Q: An arginine flanked by glutamates stands out on a helix of this target, the Transcriptional regulator Rv0078-like C-terminal domain-containing protein from Pseudomonadota.

The target sequence is: MEQIDSEMDERLEAISAAASDPWQGFAQRCRAYLEMAQEAEIRRIVLQDARAVLGQRQPAEEHCIDSLSRRLQALVEAGLITPAPSQALARLINGSLVDAALWIAAAEQPEQRLQQALQALELLLRGLQPPR

The starting 67-residue minibinder is: SPRERVRRLIREVYRAARELAREGRDPALAPGAVKTVENDVYPGLDEGRVDEAERILRELLRRLRAA

Folding the sequences together gives this model.
Amino acid sequence: MEQIDSEMDERLEAISAAASDPWQGFAQRCRAYLEMAQEAEIRRIVLQDARAVLGQRQPAEEHCIDSLSRRLQALVEAGLITPAPSQALARLINGSLVDAALWIAAAEQPEQRLQQALQALELLLRGLQPPR
Amino acid sequence: SPRERVRRLIREVYRAARELAREGRDPALAPGAVKTVENDVYPGLDEGRVDEAERILRELLRRLRAA
């Protein structure tokens, strides 16, 4: 579990860093997180260990939420998202991504749920951006 | 194992792509490499095409390191 988490984190960091700007980096990171949920290896791990993952979420999840909060605050300071309470926003985003990933991974044919989740995610991401 | 070797190569490719993107040289190469890994390498591993994944990764590394 920890080795897979580290690999996923490095993968998401590379996707974010290769993006054209910090907003696209954040958005592509969110999309990639959901896309990984339909991969066979990740689905097998999630389905095999779902209860253990859920029961051990709170300490590691708090560190992930703190990291996301700092990223969101940096985006606010750069004018790329509308000002919001960064900790609360981080909790809503993290919770939504985790739940959607579990929902995708549990499907017999996860591709349909992935496309639906990506469509919904795009709507939520647009809500973060300042008015044009 | 062959899968472990491929995972190590993926990490090397992503490390090289992050360095190239930070430097700003050849701005299409790093994003292209990341897309190739995400769209070709990972799906190939899901389908058991480990040797093909390794060939792709070694070519990507060669291009990233030459840039």
């Amino acid at each position: 579990m920890e080795q897979i988490d580290s690999e996923m984190d490095e993968r998401l960091e590379a996707i974010s860093a290769a993006a054209s700007d910090p907003w696209q980096g954040f958005a592509q990171r969110c999309r990639a997180y959901l896309e990984m949920a339909q991969e066979a290896e990740i689905r097998r791990i999630v389905l095999q260990d779902a209860r253990a993952v859920l029961g051990q979420r709170q300490p590691a999840e708090e560190h992930c939420i703190d990291s996301l909060s700092r990223r969101l605050q940096a985006l606010v300071e750069a004018g790329l998202i509308t000002p919001a309470p960064s900790q609360a926003l981080a909790r809503l985003i993290n919770g939504s991504l985790v739940d959607a990933a579990l929902w995708i991974a549990a499907a017999e044919q996860p591709e349909q749920r992935l496309q639906q989740a990506l469509q919904a995610l795009e709507l939520l991401l647009r809500g973060l951006q300042p008015p044009r | 194992s062959p899968r472990e070797r491929v995972r190590r190569l993926i990490r090397e490719v992503y490390r090289a792509a992050r360095e190239l993107a930070r430097e700003g040289r050849d701005p299409a190469l790093a994003p292209g490499a990341v897309k190739t890994v995400e769209n070709d390498v990972y799906p190939g591993l899901d389908e058991g095409r480990v040797d093909e994944a390794e060939r792709i990764l070694r070519e990507l590394l060669r291009r990233l390191r030459a840039a």

How should I read the comparisons?

A: Each variant is compared with the working design, the best so far. The structures and every shift in binding are computed, with no measurement to confirm them.

Q: Binder Y14 rests against target R11 and A14. Is Y14E something I'd regret ordering?

A: Probably; predicted binding gets far worse, and no reliable pose emerges. Glutamate likely sacrifices the ring's packing while bringing negative charge near target E10.

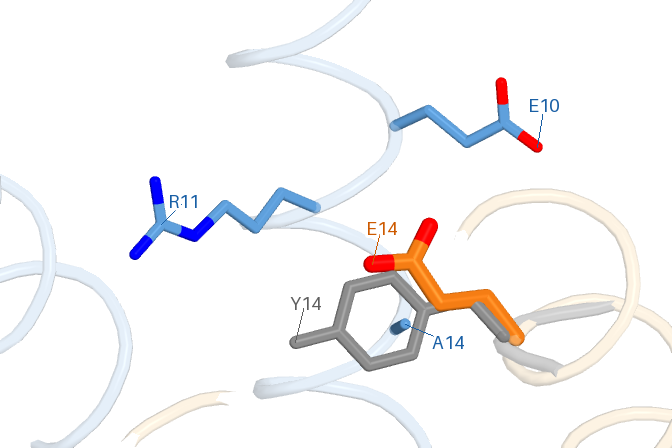
Y14E is shown by target E10, R11 and A14, with the old side chain gray, the new one orange and target residues blue. Here and below, any dashes link polar atoms that lie close in one sampled model; only those that persist from model to model count as bonds in the text.

Q: Is the binder improved by Y14W, replacing that same tyrosine?

A: It appears so, by a large predicted margin, and Y14W enters the working design. Tryptophan touches target E10 as well as R11 and A14, its broader ring probably covering more of the helix. Binder I10 and R11 gain contact with target E7, and binder R15 with target E10. Binder R11 loses its salt bridge to target E10, while binder E38 leaves target I15 and the like-charged E39.

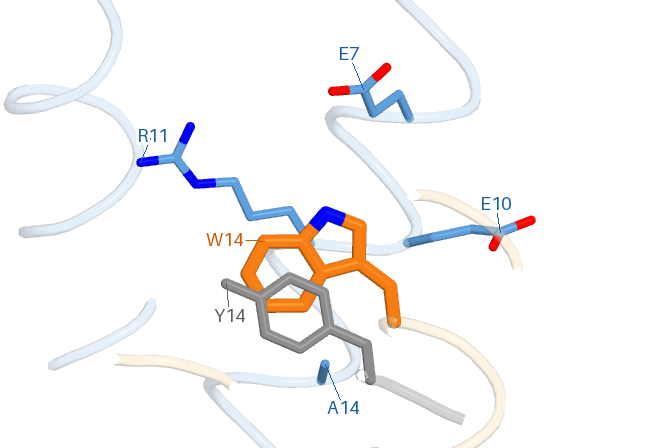
Y14W is shown by target E7, E10, R11 and A14.

Q: Binder A30 grazes target A18. Does A30R confer improved recognition of the target?

A: No, modelled recognition worsens greatly, leaving the pose uncertain. Arginine may be too bulky for this close approach between helices.

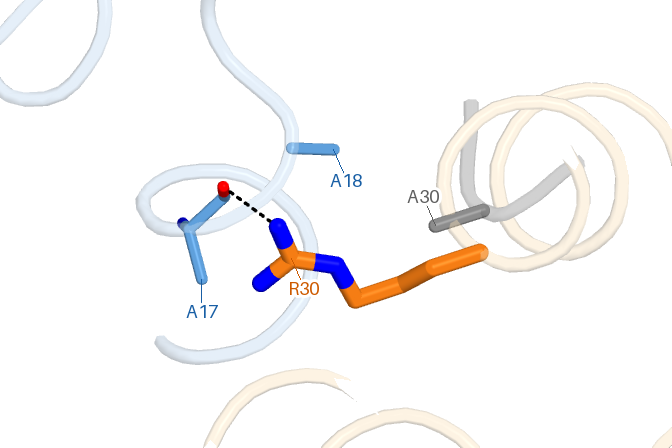
A30R appears with target A17 and A18.

Q: Binder E38 lies against target R11 and forms a salt bridge with it. Would I regret ordering E38D?

A: Probably; expected binding is far weaker. The bridge survives and binder R3 gains another with target E41, but the packing against target R11 disappears. Aspartate is one carbon shorter, suggesting that reach matters alongside charge.

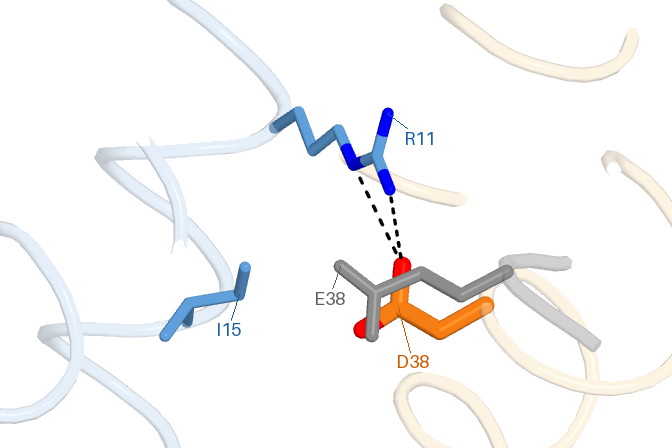
E38D appears with target R11 and I15.

Q: Binder W14 and E38 both touch target R11, while L20 and D40 have no lasting target contact. Does W14Y/L20A/E38F/D40F improve the binder?

A: It appears not; predicted binding falls sharply, with no dependable pose. Losing both the tryptophan and a salt bridge could explain it, though the trial isolates neither.

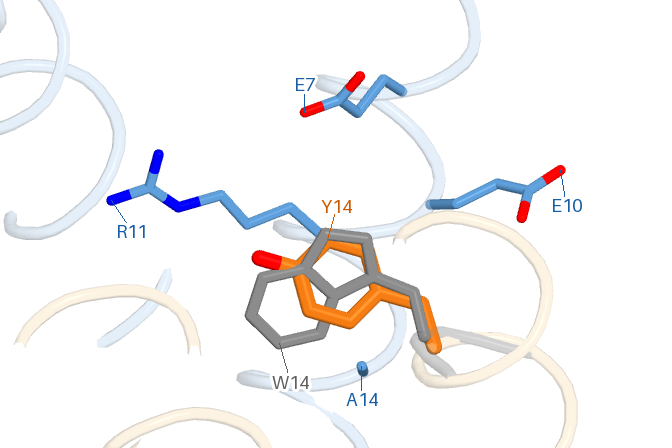
W14Y is drawn with target E7, E10, R11 and A14.

Q: Binder R11 leans on target E7. Does R11P improve recognition?

A: No, computed recognition is far worse. Proline still touches target E7, but binder E38 stops packing against target R11. Lacking a backbone hydrogen-bond donor, proline probably distorts the binder's first helix.

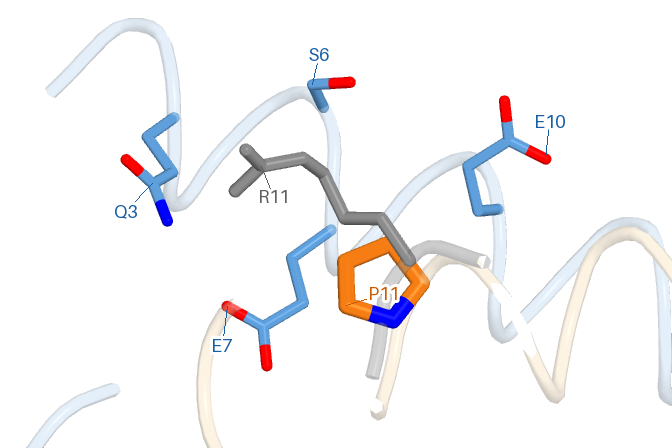
R11P is drawn with target Q3, S6, E7 and E10.

Q: Binder V34 brushes target A14, I15 and A18, and loop residue R25 has no regular target partner. Would I regret replacing them along with W14 and E38, as W14Y/R25K/V34Y/E38M?

A: Probably; predicted binding drops steeply and the pose is unresolved. Crowding at binder position 34 or weaker contacts around target R11 may contribute, but the effects can't be separated.

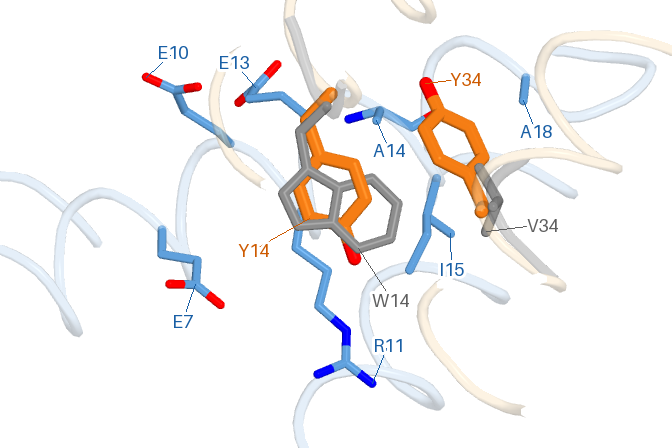
W14Y and V34Y appear with target residues including R11, A14, I15 and A18.

Q: Binder I10 and R11 touch target E7, W14 covers target E10, R11 and A14, and A30 skims target A18. Is I10M/R11A/W14Y/A30Q an improvement?

A: It appears not; modelled binding is much poorer, without a trustworthy pose. Packing along the target helix probably suffers, though no single replacement can be blamed.

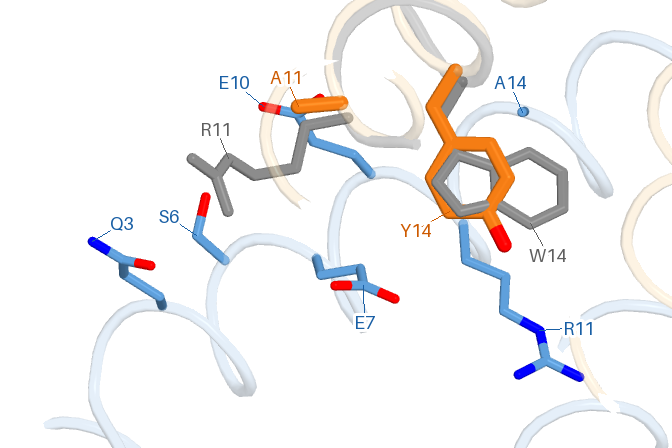
W14Y and R11A appear with target residues including E7, E10, R11 and A14.

Q: Binder D46 sits near the similarly charged target E41. Does D46G give better recognition?

A: No, predicted recognition is far worse, with no clear pose. The contacts don't explain this, since removing repulsion should help. Glycine's flexibility might destabilize the binder's second helix.

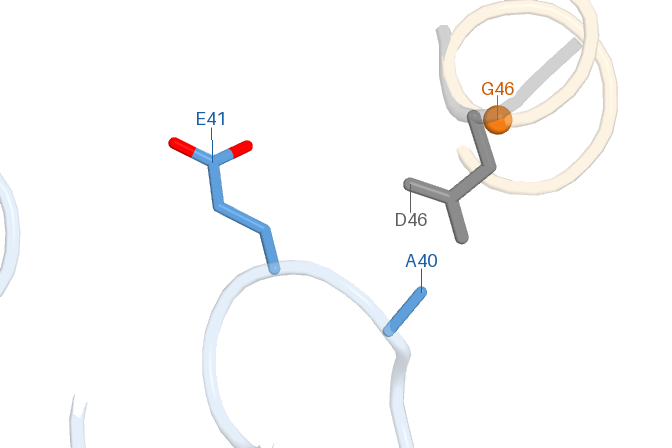
D46G is shown by target A40 and E41.

Q: Binder R18 lies across target E13 and A14. Is R18W an order I'd regret?

A: Probably; expected binding weakens greatly, and the binder's placement is uncertain. A rigid ring may fit poorly where a flexible, positive side chain meets an acidic surface.

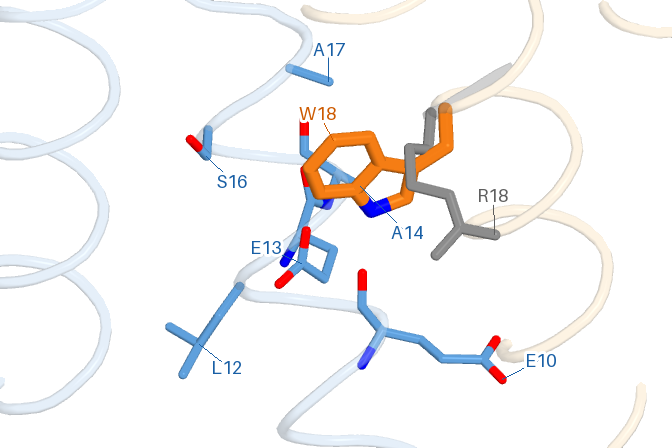
R18W is shown by target residues including E10, E13, A14 and A17.

Q: Binder R7 forms salt bridges with target E7 and E41. Is the binder improved by R7Y?

A: It appears not; computed binding is far worse, and no convincing pose emerges. Neutral tyrosine cannot replace either bridge, which is the likely cost.

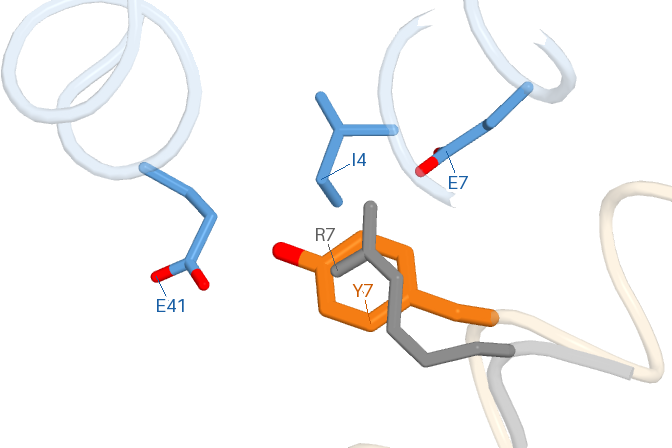
R7Y appears with target I4, E7 and E41.

Q: Binder W14 spans target E10, R11 and A14. Does W14Q confer improved recognition?

A: No, predicted recognition declines sharply. Glutamine keeps only target A14. Binder R11 shifts from target E7 to E10 and binder V34 settles against target A14 and A18, but binder I10 and R15 lose their packing. The broad ring seems to support its neighbors' contacts too.

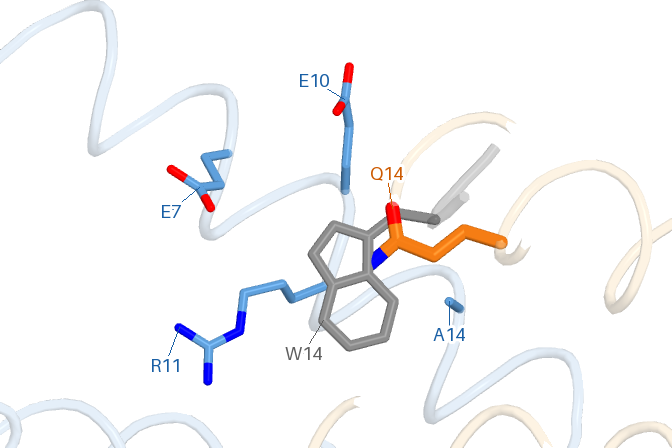
W14Q appears with target E7, E10, R11 and A14.

Q: Binder R11 touches target E7, R18 touches target E13 and A14, and R22 pairs with target E13. Binder Y42 hydrogen-bonds to target E7 and rests against it and target R11. Would I regret R11K/R18Y/R22M/Y42N?

A: Probably; modelled binding is far weaker, with no settled pose. Losing positive charge near target E13 and the ring at binder position 42 could both matter, but their shares are unknown.

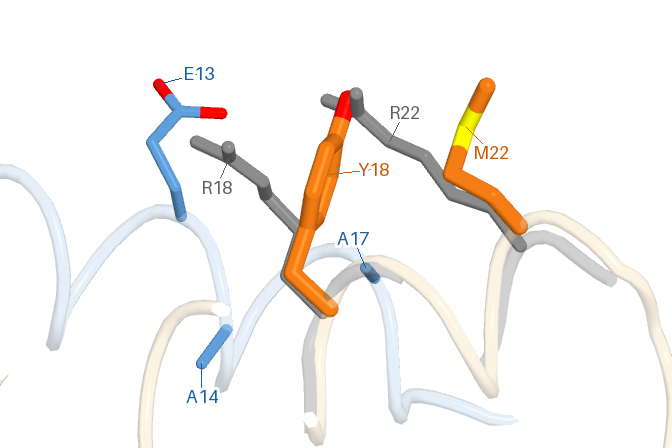
R18Y and R22M are drawn with target E13, A14 and A17.

Q: Does W14K improve the binder, swapping the ring over target E10, R11 and A14 for lysine?

A: It appears not; predicted binding worsens greatly and the pose is unreliable. Glutamate, glutamine and lysine all fare badly here, suggesting a need for aromatic surface that neither charge can meet.

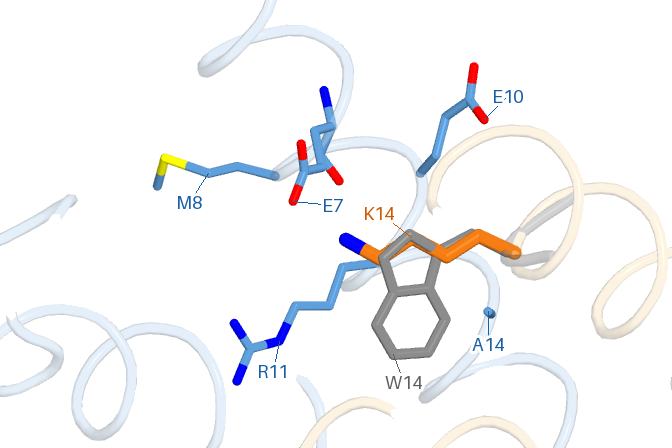
W14K is drawn with target residues including E10, R11 and A14.

Q: Binder A17 makes no consistent target contact. Does A17I improve recognition?

A: Yes, predicted recognition improves, and A17I joins Y14W in the working design. Isoleucine reaches target A14, although binder P31 loses contact with target A18. The larger hydrophobic side chain probably fills space beside the tryptophan.

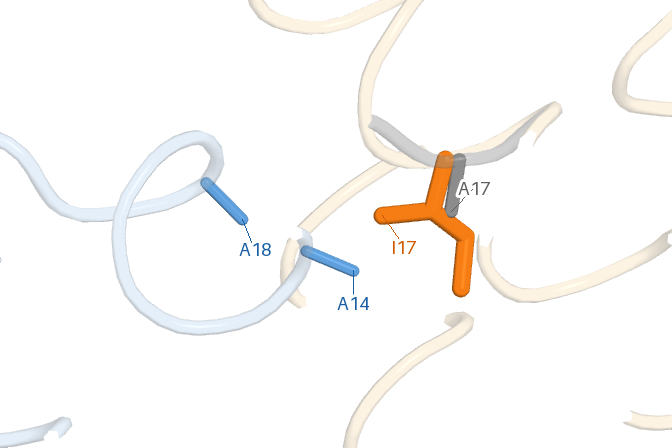
A17I is shown by target A14 and A18.

Q: Binder D46 now just brushes target A40, while D26 in a loop, G32 in the second helix and A53 in the third lack stable target contacts. Would I regret ordering D26A/G32E/D46E/A53P?

A: No, predicted binding improves, and all four are kept. Only E46 engages the target, resting against E39 despite their like charges and hydrogen-bonding to the backbone of target A40. Binder R11 gains packing and a salt bridge with target E10, while binder R7, R11 and R18 lose packing against target E7, S6 and E13, respectively. Glutamate's longer reach may help, but no variant tests D46E alone.

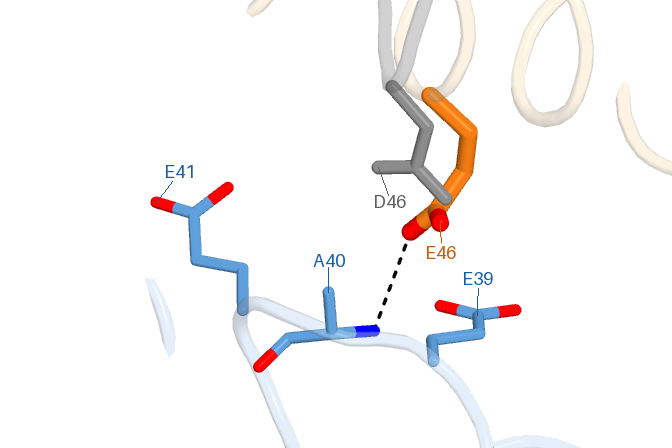
D46E is shown by target E39, A40 and E41.

Q: Which design comes out best overall?

A: The one carrying Y14W/A17I/D26A/G32E/D46E/A53P, which has a confidently modelled interface and is predicted to bind far better than the start.

Its sequence is: SPRERVRRLIREVWRAIRELAREGRAPALAPEAVKTVENDVYPGLEEGRVDEPERILRELLRRLRAA

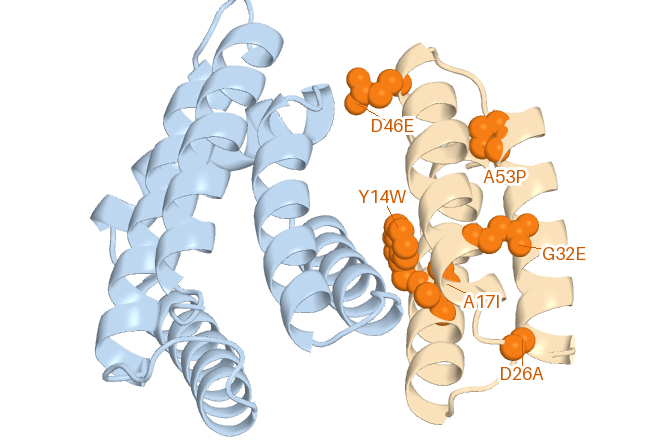
The final complex has the target pale blue and the binder pale orange, with side chains that differ from the start as orange spheres.

Q: What does this target want from a binder?

A: The predictions favor a hydrophobic center over target A14, with tryptophan at binder position 14 and isoleucine at 17. Around it, they favor arginines facing acids: binder R3 and R7 toward target E41, R7 also toward target E7, and binder R11 and R15 toward target E10. Binder R18 adds packing against target A14.

On the binder's second helix, they favor glutamate at 38 to reach target R11 and a small residue at 30 opposite target A18. Binder Y42 and E46 supply hydrogen bonds, though neither is tested alone.

They disfavor charged or polar nonaromatic residues at binder position 14, tyrosine at 7, tryptophan at 18, arginine at 30, a shortened acid at 38, and helix breakers such as proline at 11 or glycine at 46.